Interviewer: The starting design is a nanobody against the toxin RelE from Bacteroidales.

The target sequence is: MGRFKEDTACCPTLGMSLLLSAKSNTVKIRGAEILNDCCERHADVRTALIKWIQFVSRASWKNHSELKRDFPSADYVGGDRYVFNIRGNRYRLICVAVFFAGRLDIRFIGTHAEYDKINAQTI

The starting binder is: QVQLVESGGGLVQAGGSLRLSCAASGRTDSTFAMGWFRQAPGKERESVAAITTYNDETHYADSVKGRFTISRDNSKNTVYLQMNSLKPEDTAVYYCAASLRLGYYSASDYAYWGQGTQVTVSS

How does it sit?

Designer: Its three binding loops rest on a helical patch of the target. CDR1 meets the target's Cys39, Arg46, Thr47 and Ile50, while CDR2 lies against Ile53, Gln54 and Ser57. CDR3 reaches from Ala32 to Arg46, forming salt bridges with Glu33 and Glu40. Numbering runs sequentially along each chain, without an antibody scheme. All structures and binding effects here are predicted, not measured. Each candidate is compared with the parent, the best design so far.

Interviewer: Take the mutation L100F in CDR3. Leu100 lies against the target's Arg46 and hydrogen-bonds to it through its backbone. What does a ring do there?

Designer: It is expected to hurt badly. Phe100 still touches Arg46, but the pose shifts and that bond disappears, as does the binder's Asp29 backbone bond to the target's Thr47. The ring may be too bulky to let the loop settle.

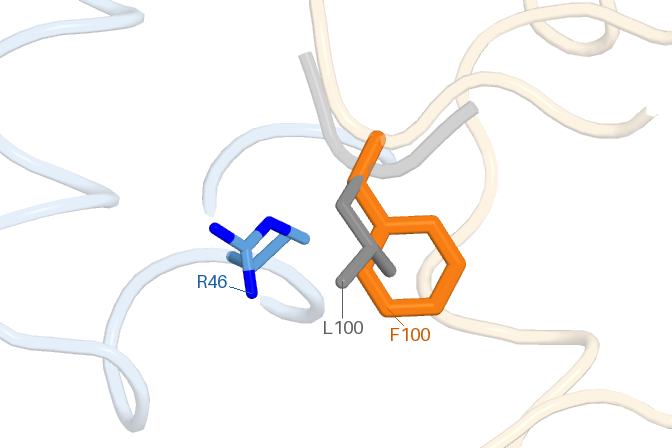
L100F is shown beside Arg46, with the old side chain gray, the new one orange and target residues blue. The close-ups each come from a single predicted structure, whose polar contacts are dashed; the discussion ignores those that don't recur across predictions.

Interviewer: In CDR2, Asn55 rests on the target's Ser57. What about N55Y?

Designer: A large loss is expected. The binder no longer has a reliable placement, so there are no new contacts to read. Tyrosine may be too big for this spot.

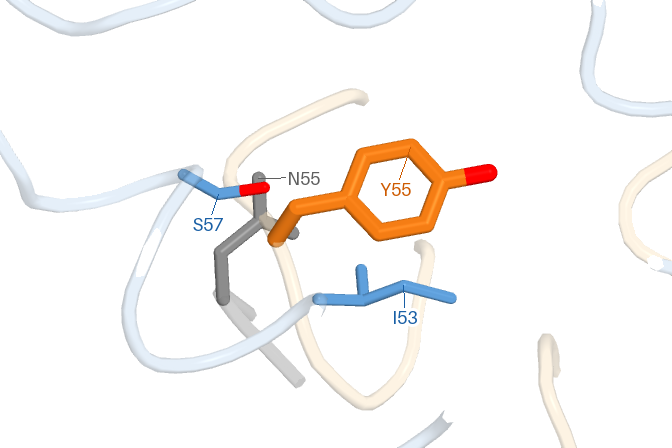
N55Y is shown with the target's Ile53 and Ser57.

Interviewer: And F32G in CDR1, where Phe32 sits against the target's Cys39, Arg46 and Ile50?

Designer: That is expected to hurt severely. Gly32 only grazes Arg46, and the pose moves. The binder's Ser30 gains a backbone bond to Arg46, but both it and Asp29 let go of the target's Thr47. The ring probably fills a nonpolar space and steadies the loop.

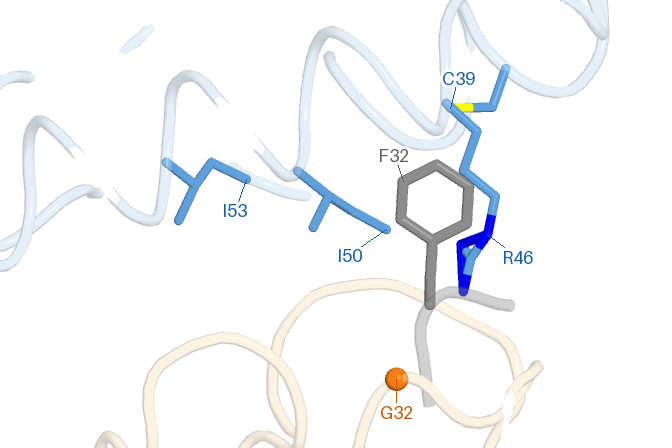
F32G is shown with the target's Cys39, Arg46, Ile50 and Ile53.

Interviewer: Ser30 touches the target's Arg46 and hydrogen-bonds to Thr47, while Thr31 brushes Ile50. How does S30W+T31Y fare?

Designer: The pair is expected to hurt. Trp30 keeps serine's contacts and adds the target's Ala43, while Tyr31 still only brushes Ile50. The binder's Asp29 trades its backbone bond and close fit with Thr47 for a different hydrogen bond. The added bulk may disturb the loop, though neither mutation can be singled out.

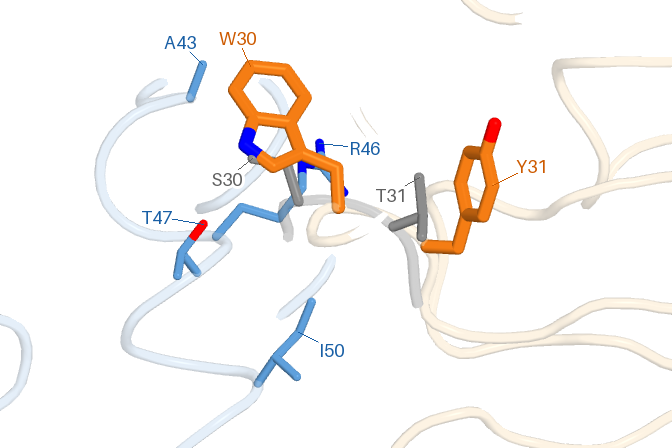
S30W+T31Y is shown with the target's Ala43, Arg46, Thr47 and Ile50.

Interviewer: What if Asn55, against the target's Ser57, gets smaller with N55S?

Designer: Expect it to hurt a great deal. Ser55 holds no lasting contact, the pose shifts, and the binder's Ser30 loses its bond to the target's Thr47. Being small and polar seems insufficient here.

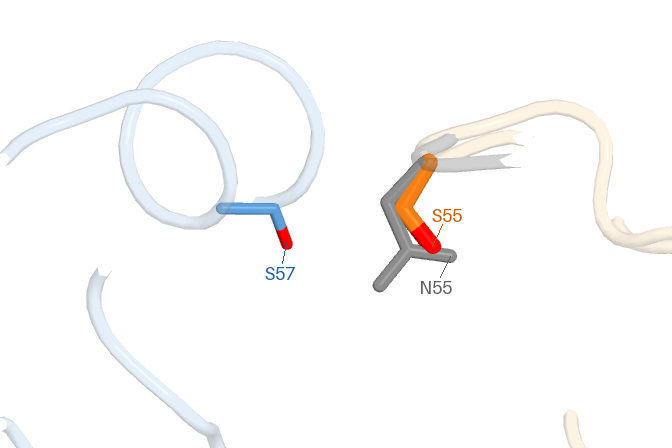
N55S is shown near the target's Ser57, with the old binder overlaid on the new pose.

Interviewer: Then N55D, which keeps the shape of that asparagine beside Ser57 but adds a charge?

Designer: This mutation is expected to help, and the candidate becomes the parent. The pose shifts, with Asp55 just brushing the target's Arg3. A negative charge may suit that neighborhood, but no salt bridge appears, and so faint a contact doesn't explain the gain.

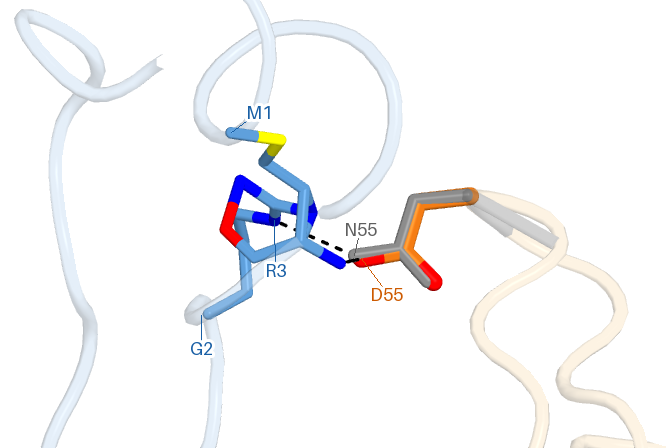
N55D is shown with the target's Met1, Gly2 and Arg3, with the old binder overlaid on the new pose.

Interviewer: Leu100 still has its side-chain contact and backbone bond with the target's Arg46. What does L100P do?

Designer: It is expected to do serious harm, and no dependable pose emerges. Proline restricts the backbone and has no amide hydrogen to donate, either of which could upset the loop's approach to Arg46.

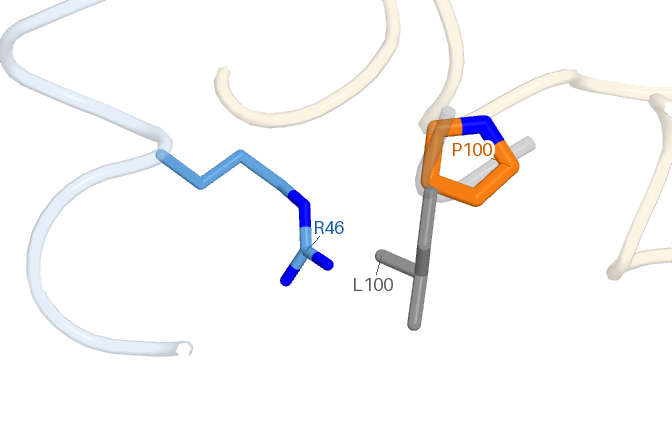
L100P is shown with the target's Arg46.

Interviewer: Consider L102Y. Leu102 nestles among the target's Ala32, Leu35 and Ile53, with a backbone bond to Asn36.

Designer: The expected effect is strongly harmful. The binder adopts a different pose, where Tyr102 bonds to the backbone of the target's Ala48 and touches Lys51, Trp52, Phe55, Phe71 and Ile86. The original pocket probably can't take the ring, and a long list of new contacts need not mean a better design.

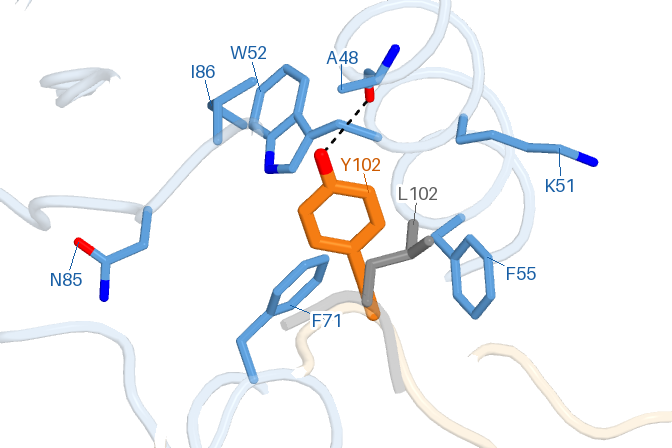
L102Y is shown among the target's Ala48, Lys51, Trp52, Phe55, Phe71 and Ile86, with the old binder overlaid on the new pose.

Interviewer: What about R101P+L102M? Arg101 touches the target's Asn36 and forms a salt bridge with Glu40, while Leu102 fills that same pocket.

Designer: Together they are expected to hurt badly, leaving the binder's position uncertain. Proline removes the positive charge and constrains the loop, and methionine changes the pocket's filling. Either or both could be responsible.

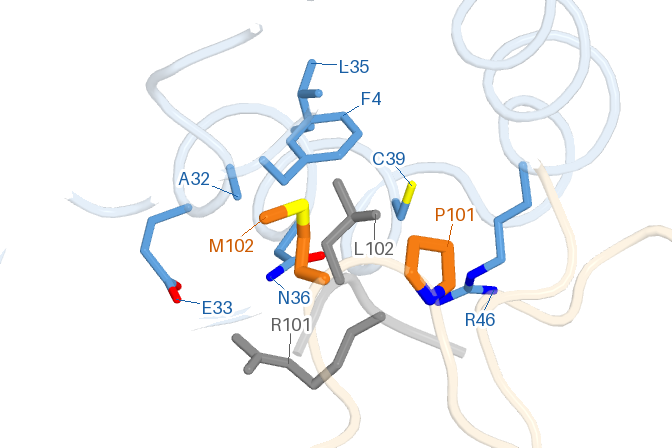
R101P+L102M is shown overlaid on the parent's pose, near target residues including Leu35, Asn36 and Cys39.

Interviewer: In this parent, Ser30 leans on the target's Arg46, and Tyr104 in CDR3 has no stable contact. What comes of S30T+Y104R?

Designer: It is expected to help, so both mutations go into the new parent. The pose shifts and Arg104 forms a salt bridge with the target's Glu33. Thr30 stays against Arg46, and the binder's Asp29 gains a hydrogen bond to Thr47. The charge pairing is a plausible cause, but this candidate alone can't divide the credit.

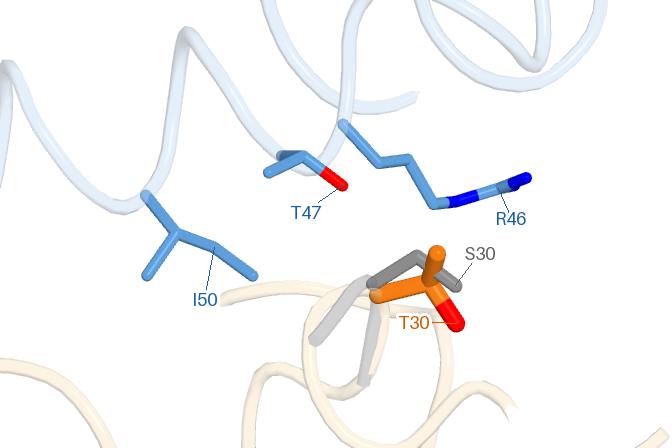
The S30T mutation is shown with the target's Arg46, Thr47 and Ile50.

Interviewer: How about L100K, replacing the leucine that rests on and bonds to the target's Arg46?

Designer: It is expected to hurt considerably. Lys100 keeps both interactions but puts a positive charge beside Arg46, which probably repels it. The binder's Phe32 also loses touch with Arg46, although Asp55 gains contact with the target's Ser57.

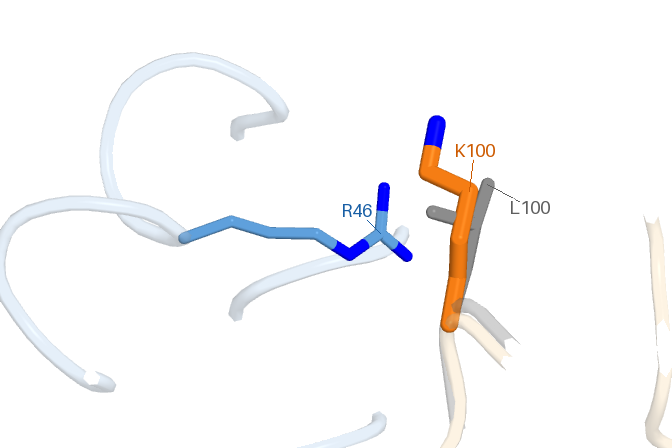
L100K is shown with the target's Arg46.

Interviewer: Thr30 lies against the target's Arg46. What happens on reverting it with T30S?

Designer: Little change is expected, and the parent keeps threonine. Ser30 only skims the target's Arg46, Thr47 and Ile50, and the binder's Asp29 loses its added bond to Thr47. Since that costs so little, the earlier pair's gain probably came mainly from Y104R.

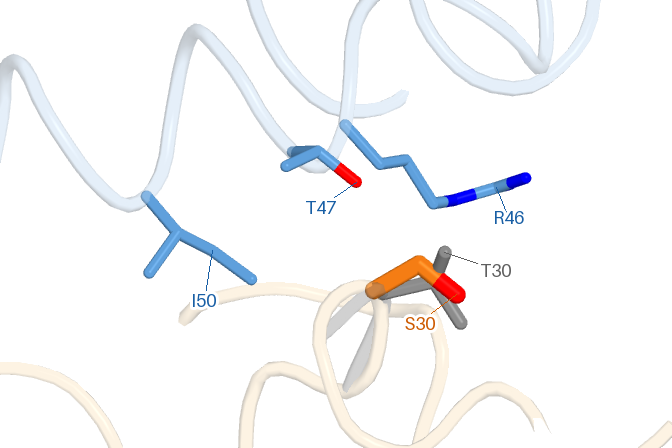
T30S is shown with the target's Arg46, Thr47 and Ile50.

Interviewer: Asp55 now only grazes the target's Ser57. What does reversing its charge with D55R do?

Designer: A steep drop in binding is expected. Arg55 bonds to the target's Thr26 and rests on Ser57, and the binder's Arg27 bonds to Thr47. But the target's Arg46 loses its contact with Phe32 and its bond to the Leu100 backbone. Position 55 may influence how the whole binder sits, favoring a short acidic side chain.

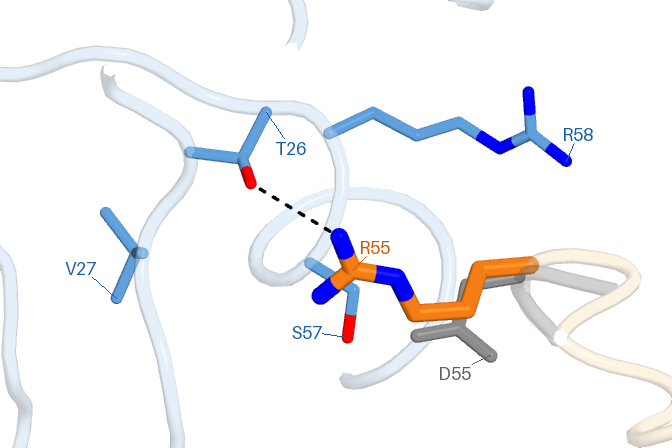
D55R is shown with the target's Thr26, Val27, Ser57 and Arg58.

Interviewer: Take T31N+R101G. Thr31 lightly touches the target's Ile50, and Arg101 pairs with Glu40.

Designer: This candidate is expected to suffer heavily, and it finds no trustworthy pose. Glycine removes the salt bridge and may loosen CDR3. That seems the likelier cause, but Arg101 is never changed alone, so its role remains an inference.

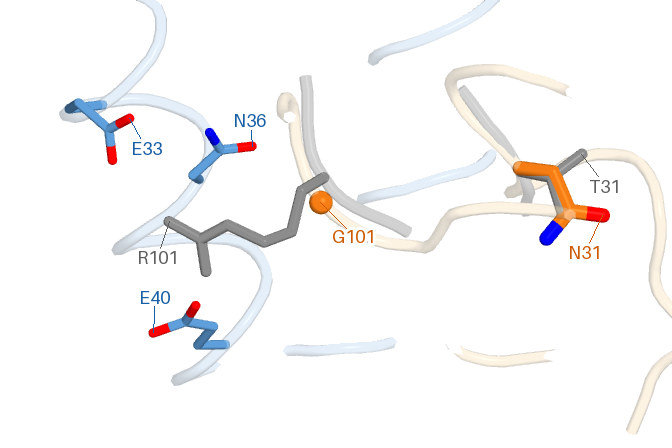
T31N+R101G is shown overlaid on the parent's pose, with the target's Glu33, Asn36 and Glu40.

Interviewer: And D29E+L102N? Asp29 sits against and hydrogen-bonds to the target's Thr47. Leu102 touches Leu35 and Ile53, with its backbone bonded to Asn36.

Designer: These are expected to hurt greatly, with no clear placement for the binder. Asparagine brings a polar group to a greasy pocket, and the longer glutamate may fit Thr47 poorly. Their effects can't be separated.

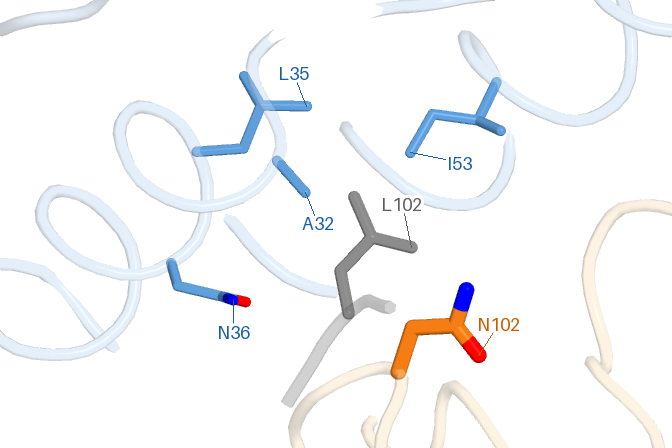
The L102N mutation is shown overlaid on the parent's pose, with the target's Ala32, Leu35, Asn36 and Ile53.

Interviewer: With Thr30 against the target's Arg46 and Arg104 paired with Glu33, how does T30D+R104K fare?

Designer: The combination is expected to hurt. Asp30 touches Arg46 without forming a salt bridge, and the binder's Asp29 loses a bond to Thr47. Lys104 gives up Glu33 and merely brushes the target's Asn36. Lysine may lack arginine's reach, though the aspartate could share the blame.

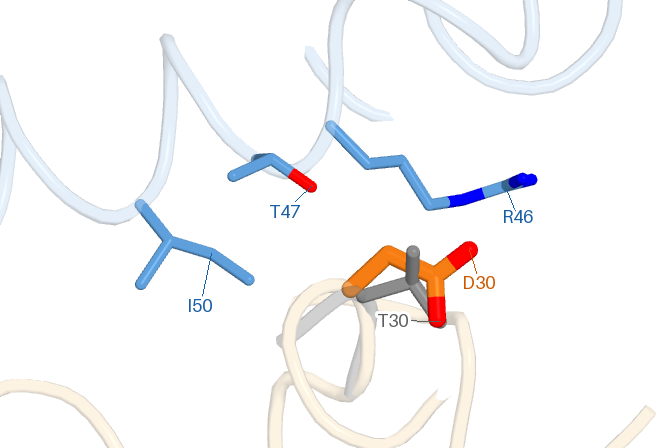
The T30D mutation is shown with the target's Arg46, Thr47 and Ile50.

Interviewer: What about R104Q alone, changing the arginine that pairs with the target's Glu33?

Designer: On its own, it is expected to hurt. The neutral Gln104 makes no persistent contact. Because nothing else is mutated, this supports the idea that the salt bridge contributes.

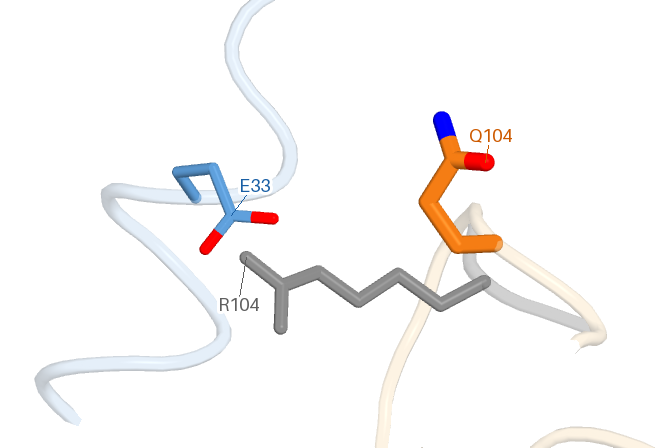
R104Q is shown with the target's Glu33.

Interviewer: Consider Y54M+L100P. Tyr54 lies over the target's Ile53 and Gln54, and Leu100 holds Arg46 through side chain and backbone.

Designer: Substantial harm is expected, and the pose becomes unreliable. L100P had that predicted effect alone in an earlier parent, so this says little about methionine at position 54.

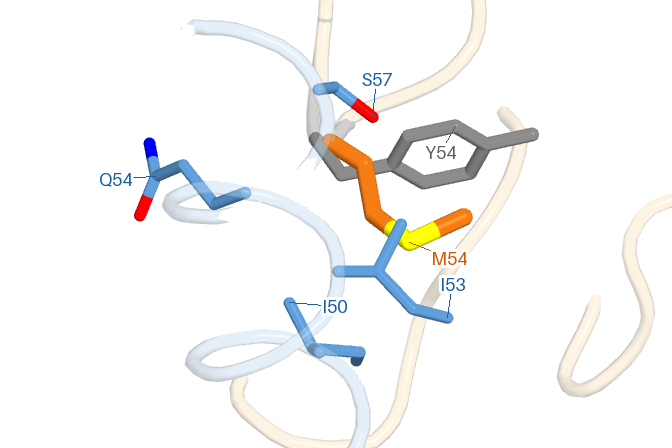
The Y54M mutation is shown overlaid on the parent's pose, with the target's Ile50, Ile53, Gln54 and Ser57.

Interviewer: Which design comes out best overall?

Designer: The one carrying S30T+N55D+Y104R. It is expected to bind far better than the starting design, and its interface is predicted with confidence.

Its sequence is: QVQLVESGGGLVQAGGSLRLSCAASGRTDTTFAMGWFRQAPGKERESVAAITTYDDETHYADSVKGRFTISRDNSKNTVYLQMNSLKPEDTAVYYCAASLRLGRYSASDYAYWGQGTQVTVSS

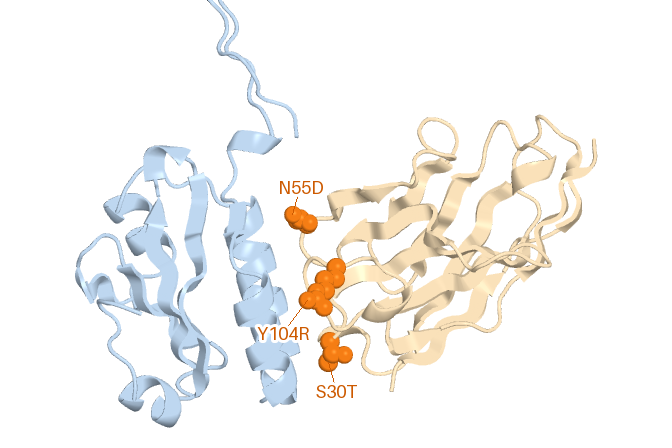
The final complex is shown with the target pale blue, the binder pale orange and the side chains that differ from the start as orange spheres.

Interviewer: So what does this target want from a binder?

Designer: The predictions favor a close-fitting nonpolar center. That means the binder's Phe32 against the target's Cys39, Arg46 and Ile50, Leu100 against Arg46, and Leu102 against Leu35 and Ile53, with those leucines' backbones bonding to Arg46 and Asn36. Around that center, they favor arginines at binder positions 101 and 104, facing the target's Glu40 and Glu33, and aspartate at 55, although its contacts don't show why.

The binder's Asp29 holds the target's Thr47, and its Tyr54 covers Ile53 and Gln54, but neither is tested alone. Serine and threonine serve about equally at position 30. The predictions argue against stripping the ring from 32, placing the larger aromatics tried at 100 or 102, putting proline or a positive charge at 100, and using tyrosine, serine or arginine at 55.